Q: Which surface of this DUF6527 family protein from Actinomycetes does the nanobody cover?

Target: MKEFEKIEIVERFPQGDNFKHGVLYYNKVIRMLKYFCPCGKCEQKEALAIADTFDRAQRLWSLEINEGKATVQASVGSGNQCKSHYFIQDNVIL

Starting nanobody: QVQLVESGGGLVQAGGSLRLSCVVSGSVSSIYAMGWYRQAPGKQRELVAAINFFGRISYVDSVKGRFTISKDNAKKTVYLQMNSLKPEDTADYFCNLEEYGSGTDDVWGQGTQVTVSS

Computed backbone of the complex, before any changes:
Amino acid sequence: MKEFEKIEIVERFPQGDNFKHGVLYYNKVIRMLKYFCPCGKCEQKEALAIADTFDRAQRLWSLEINEGKATVQASVGSGNQCKSHYFIQDNVIL
Amino acid sequence: QVQLVESGGGLVQAGGSLRLSCVVSGSVSSIYAMGWYRQAPGKQRELVAAINFFGRISYVDSVKGRFTISKDNAKKTVYLQMNSLKPEDTADYFCNLEEYGSGTDDVWGQGTQVTVSS
Repeated sequence: MKEFEKIEIVERFPQGDNFKHGVLYYNKVIRMLKYFCPCGKCEQKEALAIADTFDRAQRLWSLEINEGKATVQASVGSGNQCKSHYFIQDNVIL
Repeated sequence: QVQLVESGGGLVQAGGSLRLSCVVSGSVSSIYAMGWYRQAPGKQRELVAAINFFGRISYVDSVKGRFTISKDNAKKTVYLQMNSLKPEDTADYFCNLEEYGSGTDDVWGQGTQVTVSS
């Protein structure tokens, strides 16, 4: 079972090689969570719009950070080639 | 393919005003946010102002009350009205577009230079 190493709260996403695998980036300015897909094979990024309440129809997620660990409501269904589907709970990929 | 083209930069005296425009061209289906960033020589690119899909607007403290971000959805354009310009506002100003979903990367414009003389 994989987990993310950490969540970093930023005002600008890192560019190029500064954007690291295994790190969740939360841009608090635009309320977006961005990270490399955890599947380990597609090498593409996911970008989730964060709102106060999860709304599947509008493709909105909610984010809770407790003791430096992120929990996302609800599941993430990747549109990448890998077609990954997972949950993120306290940085753990389920 | 999405492209951003900035315009409206130039030389202005301190206390003056400029309005920057950023036109989105190409096929765009998933715009989440647009913003203005600036970069002075030798410095990292920093946030100036951003507006997201829900209308949430954020400014860096140093421009609050002086700069206003707005959008015109019909023209696919985001604006930055810059009033009461100071020499420290001198920088290249870049438009940024964030899409949401899988396999996305942000898009940057080429930049437009703003020079504020004292």

A: Numbering each chain sequentially, it covers the target's strands and loops around Val29 to Lys34 and Gln44 to Ala49, reaching Arg12, Gln15 and Leu60. Structures and binding outcomes here are all computed, not measured.

Q: The binder's Tyr32 and Asn52 hydrogen-bond to the target's Ile30 backbone, and Arg56 lies against target Arg31. Do Y32F, N52M and R56W tighten or loosen binding?

A: Loosen it, the prediction suggests. No reliable pose emerges. Losing those hydrogen-bonding groups may contribute.

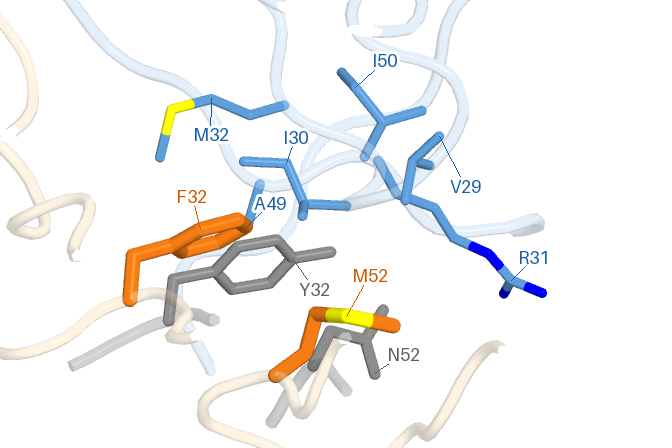
Y32F and N52M near Ile30 and Arg31, with old side chains gray, new ones orange and target residues blue. These views use one predicted model apiece and draw its polar contacts as dashes; a bond that most other predictions lack is treated as absent in the text.

Q: Phe54 rests on the target's Leu60, Gly103 bonds to its Lys45 backbone, and Asp106 to its Gln15. How would F54Y, G103E and D106S fare?

A: Likely better than the start, making this mutant the reference, our best so far. Tyr54 adds a plausibly helpful hydrogen bond to the target's Gln58 backbone, while binder Ser102 takes over the Lys45 bond.

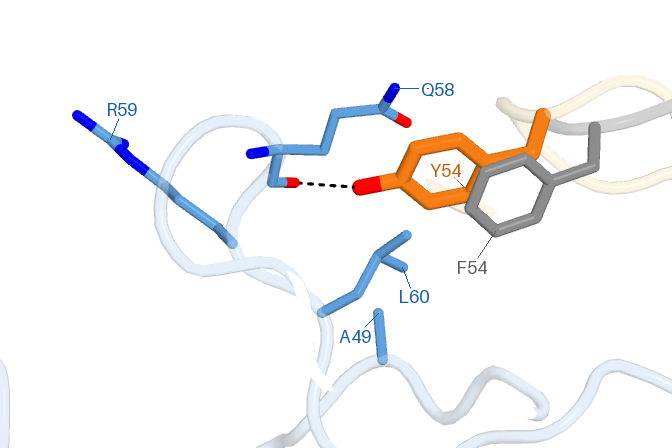
F54Y near Gln58 and Leu60.

Q: Ser102 also touches the target's Asn80. Does S102P make the binder stickier?

A: No, about equally sticky in the model, so the reference stays. Proline keeps the Lys45 bond, presumably because it uses the backbone.

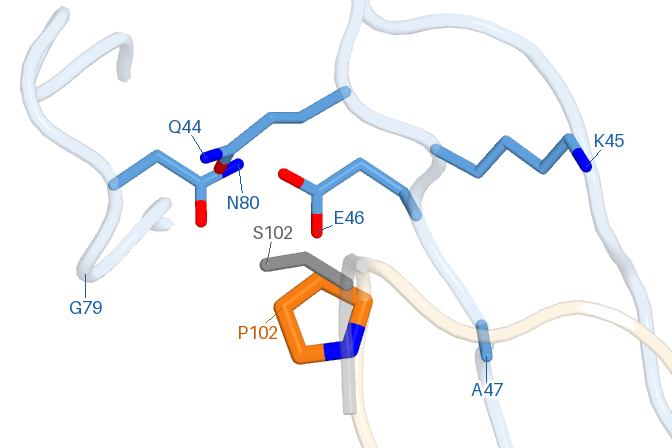
S102P near Lys45 and Asn80.

Q: Tyr32 packs against the target's Ile30, Met32 and Ala49, Asp105 pairs with its Lys45, and Ser106 grazes its Phe13. Could Y32G, D105E and S106E weaken binding?

A: Yes, greatly, as predicted. The pose becomes uncertain, perhaps because glycine leaves that hydrophobic patch uncovered.

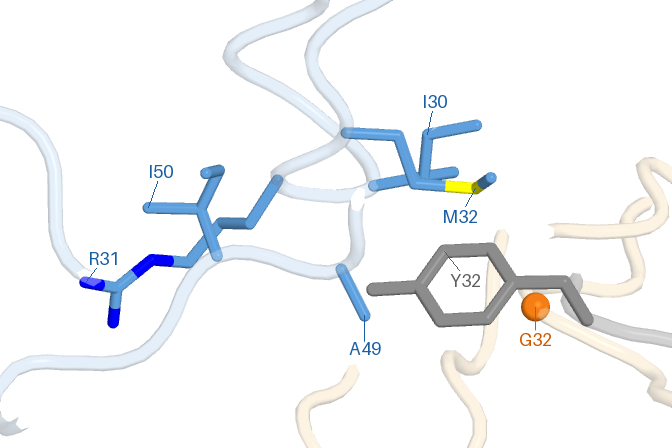
Y32G near Ile30, Met32 and Ala49.

Q: Ala50 brushes the target's Ile30, Asn52 bonds to it, and Tyr54 holds its Gln58 and Leu60. Say whether A50L, N52Q and Y54P raise binding.

A: They don't; predicted binding falls. Leu50 packs against Ile30 and Gln52 keeps the bond, but Pro54 loses steady contact, a plausible cause.

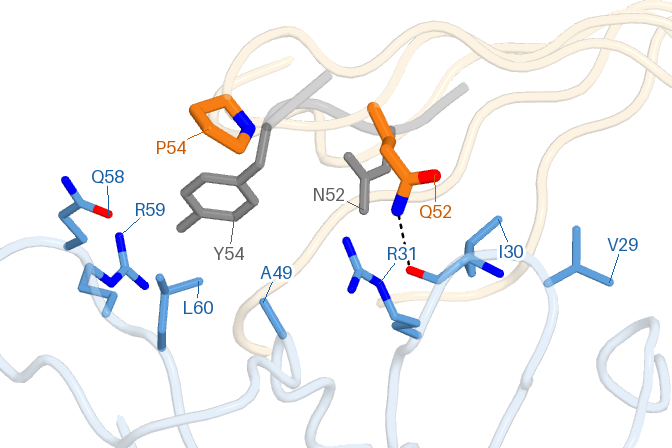
Y54P and N52Q near Ile30, Gln58 and Leu60.

Q: Tyr54 bonds to the target's Gln58, Ser102 to its Lys45, and Glu103 skims its Gln44. Do Y54F, S102G and E103G tighten or loosen binding?

A: Seemingly neither in the model, and the reference stands. Phe54 keeps only Leu60, while Gly103 picks up the Lys45 backbone bond, possibly compensating.

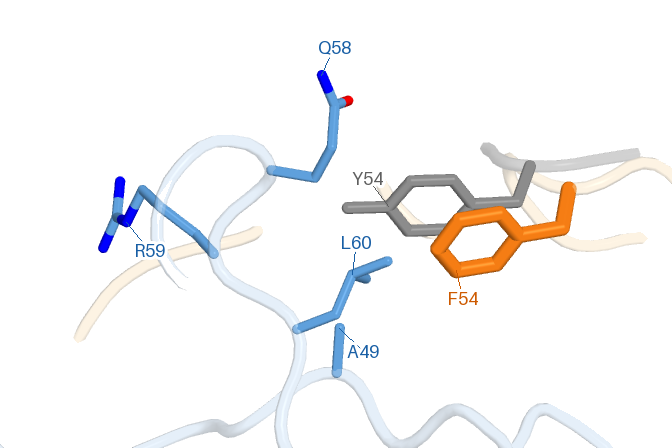
Y54F near Gln58 and Leu60.

Q: Ser58 bonds to the target's Val29 backbone, Glu99 grazes its Met32, and Thr104's backbone bonds to its Lys34. How would S58T, E99D and T104S fare?

A: Likely better, giving a new reference. Thr58 keeps the bond and adds packing against Val29, probably through its methyl. Asp99 and Ser104 touch lightly, while binder Tyr100 gains Met32 and Ser106 bonds to target Gln15. No swap earns sole credit.

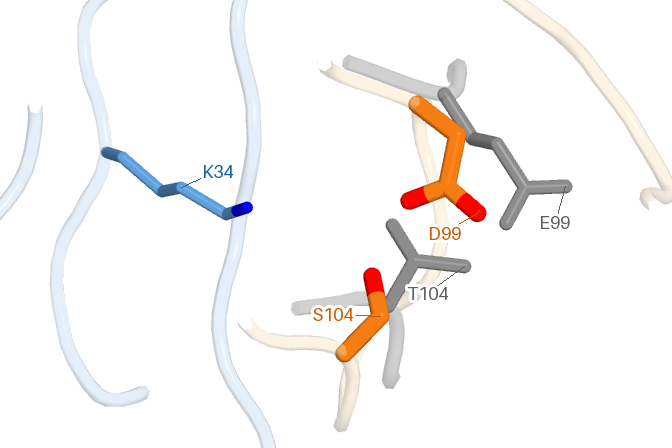
T104S and E99D near Lys34.

Q: Tyr54 holds the target's Gln58 and Leu60, Arg56 meets its Arg31, and Glu103 brushes its Gln44. Do Y54H, R56G and E103D make it stickier?

A: No, less sticky by prediction. None keeps steady contact, perhaps because smaller side chains fall short.

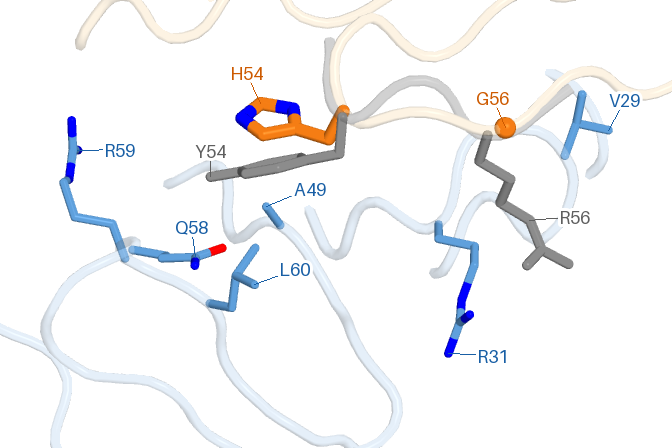
Y54H and R56G near Arg31, Gln58 and Leu60.

Q: Arg56 and Glu103 sit as before, while Asp105 engages the target's Gln15, Gly16 and Lys45. Could R56L, E103S and D105N weaken binding?

A: Yes, they likely do. Leu56 still packs against Arg31 and Ser103 grazes Lys45, but neutral Asn105 loses the salt bridge and Gly16 bond, which may outweigh removing the arginines' repulsion.

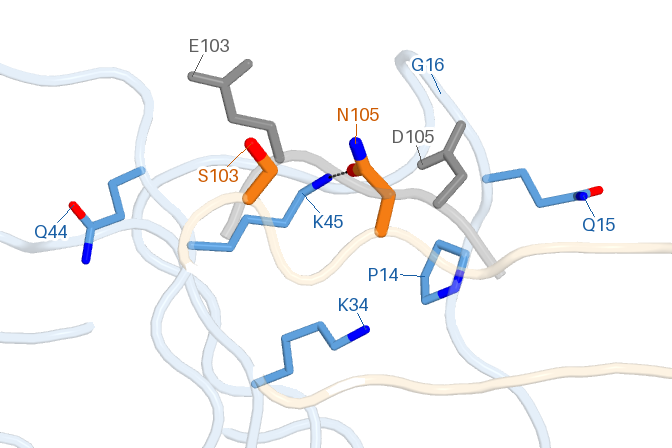
D105N and E103S near Gly16, Gln44 and Lys45.

Q: Tyr32 covers the target's Ile30 and Met32, Tyr54 bonds to its Gln58, and Gly101 skims its Lys34. Say whether Y32V, Y54F and G101V raise binding.

A: They don't; predicted binding drops sharply, with no dependable pose. Valine probably cannot match Tyr32's reach, though the other swaps may contribute.

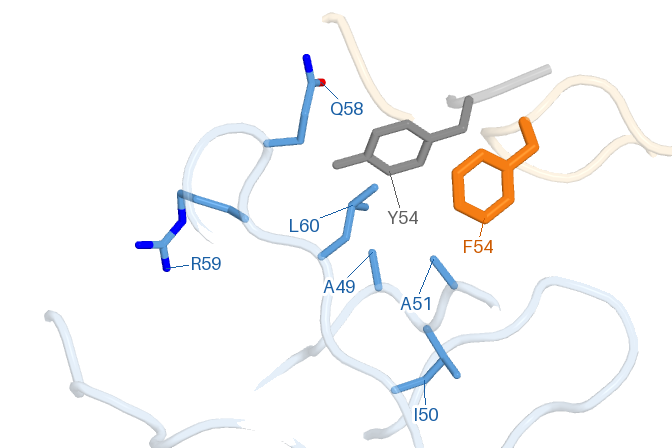
Y54F near Gln58, Arg59 and Leu60.

Q: Tyr32 bonds to the target's Ile30 and Arg31, and Ser102 and Asp105 hold its Lys45. Do Y32H, S102H and D105H tighten or loosen binding?

A: Loosen it greatly, by the look of the prediction. The placement is unresolved; histidine may replace neither tyrosine's length nor aspartate's charge.

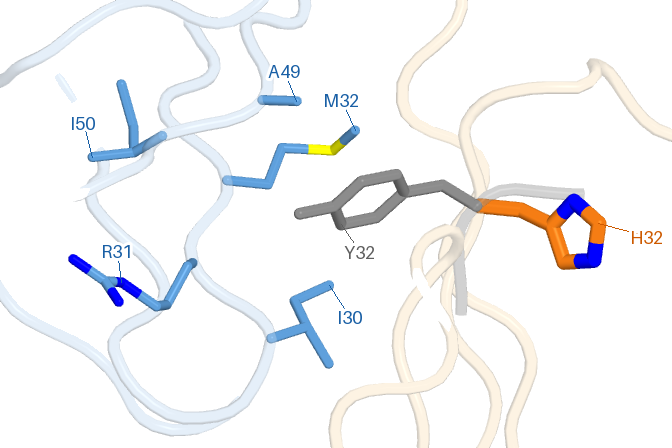
Y32H overlaid on the reference pose, near Ile30, Arg31 and Met32.

Q: Thr58 both bonds to and packs against the target's Val29. How would T58I fare?

A: Likely worse than the reference. Isoleucine keeps the packing but loses the hydrogen bond, suggesting the hydroxyl matters.

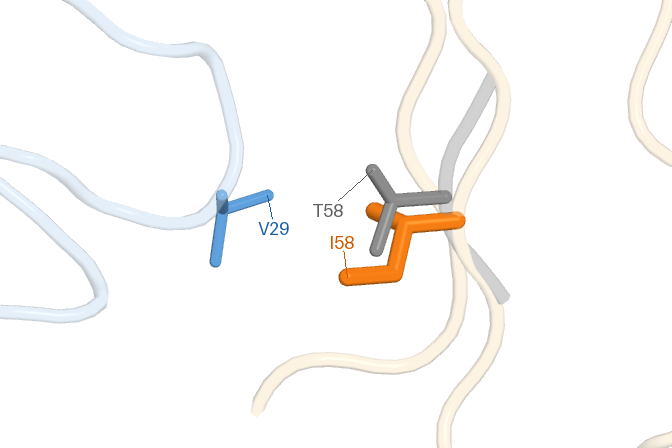
T58I beside Val29.

Q: Ser102 and Glu103 lie by the target's Gln44, and Ser106 bonds to its Gln15. Do S102Q, E103K and S106I make it stickier?

A: No, far less sticky in the model, which finds no convincing pose. A lysine near target Lys45 might be repelled.

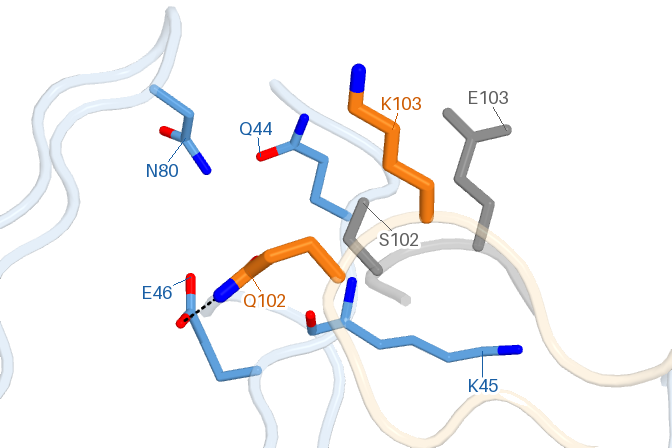
S102Q and E103K near Gln44 and Lys45.

Q: Asn52 bonds to the target's Ile30 backbone. Could N52D weaken binding?

A: Unlikely; it should strengthen it, and this becomes the reference. Asp52 only brushes Ile30, but binder Tyr54 and Arg56 gain bonds to the target's Arg59 and Ile50 backbones, respectively. The charge may help by settling CDR2 near target Arg31.

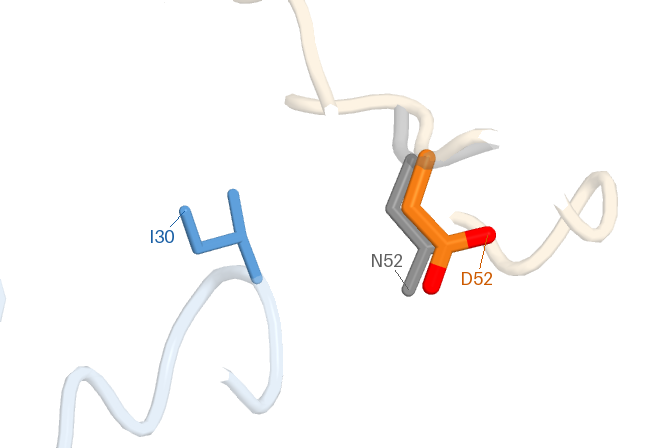
N52D beside Ile30.

Q: Tyr54 now bonds to the target's Gln58 and Arg59, and the Ser102 and Ser104 backbones to its Lys45. Say whether Y54F, S102D and S104F raise binding.

A: They don't; computed binding falls steeply. Phe54 packs against target Arg31 and Leu60, but those hydrogen bonds all disappear, probably explaining the drop.

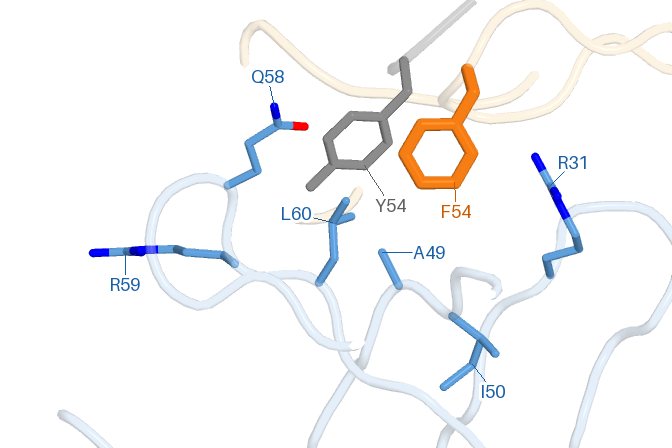
Y54F near Arg31, Gln58 and Leu60.

Q: Tyr54 also packs against the target's Ala49 and Leu60. Does Y54F alone tighten or loosen binding?

A: It loosens it greatly in the prediction. The ring keeps those contacts but loses both backbone bonds. An earlier mutant tolerated this swap, so the hydroxyl's value seems to depend on context, perhaps on Asp52.

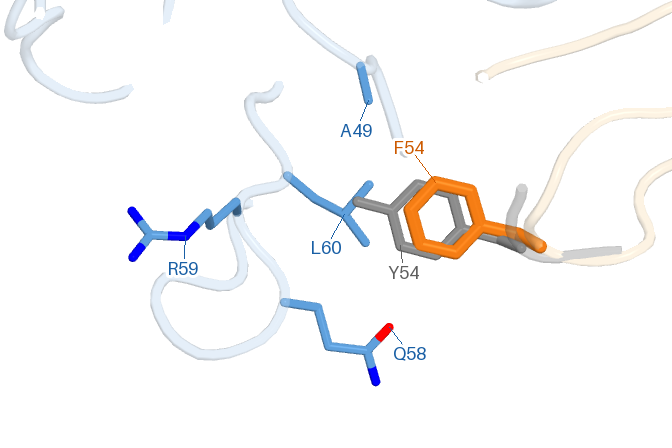
Y54F near Ala49, Gln58, Arg59 and Leu60.

Q: Ala33 sits against the target's Ile30. How would A33K fare?

A: Likely far worse than the reference, with no trustworthy pose. A long, charged side chain probably cannot fit this hydrophobic contact.

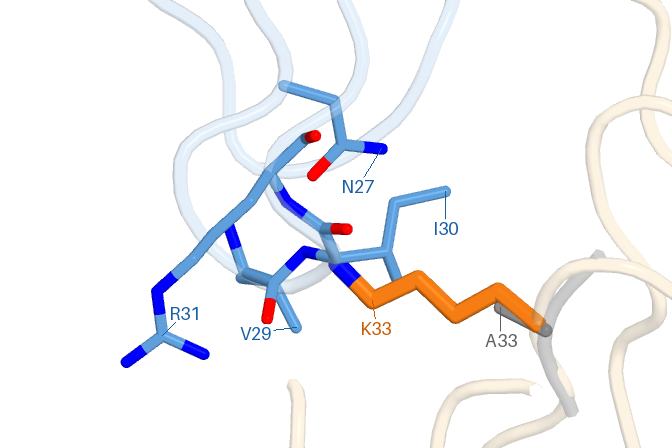
A33K overlaid on the reference pose, near Val29 and Ile30.

Q: Ala50 grazes the target's Val29 and Ile30, Asp99 its Met32 and Lys34, and Glu103 now bonds to its Gln44. Do A50E, D99N and E103I make it stickier?

A: No, predicted binding is far weaker and the pose uncertain. Charge beside hydrophobic residues could hurt, as could losing the Gln44 bond.

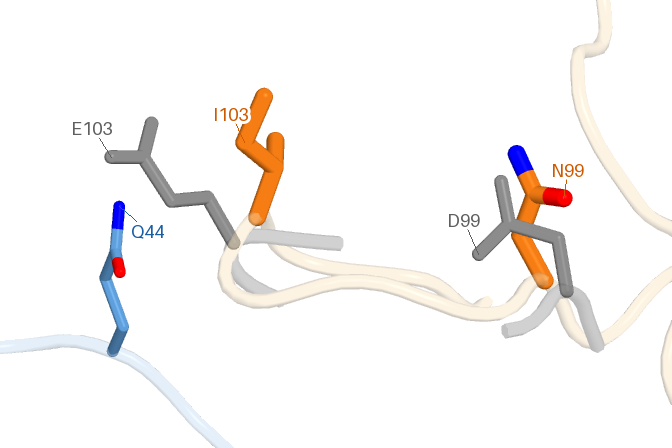
E103I and D99N overlaid on the reference pose, with Gln44.

Q: Which design comes out best?

A: The one carrying N52D, F54Y, S58T, E99D, G103E, T104S and D106S, predicted to bind far better than the start, with a confidently modelled interface.

Final nanobody: QVQLVESGGGLVQAGGSLRLSCVVSGSVSSIYAMGWYRQAPGKQRELVAAIDFYGRITYVDSVKGRFTISKDNAKKTVYLQMNSLKPEDTADYFCNLEDYGSESDSVWGQGTQVTVSS

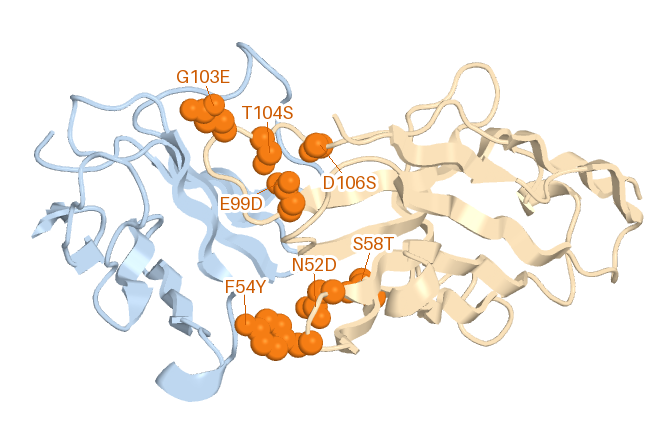
The final complex, target pale blue and binder pale orange, with changed side chains as orange spheres.

Q: What does this target want from a binder?

A: The predictions favor side chains that pack while hydrogen-bonding to the target's backbone: Tyr32 at Ile30 and Arg31, Tyr54 at Gln58 and Arg59, and Thr58 at Val29. Tyr32's case is less certain, since it never changes alone. They also favor small Ala33 and acidic Asp52.

In CDR3, the modelled interface uses Glu98 and Asp105 to pair with the target's Lys34 and Lys45, and backbone bonds to Lys45 from a position 102 that tolerates proline. Avoid losing the hydroxyls at 54 and 58, putting a long charged residue at 33 and, more tentatively, replacing Tyr32 or removing CDR3's negative charge at 105.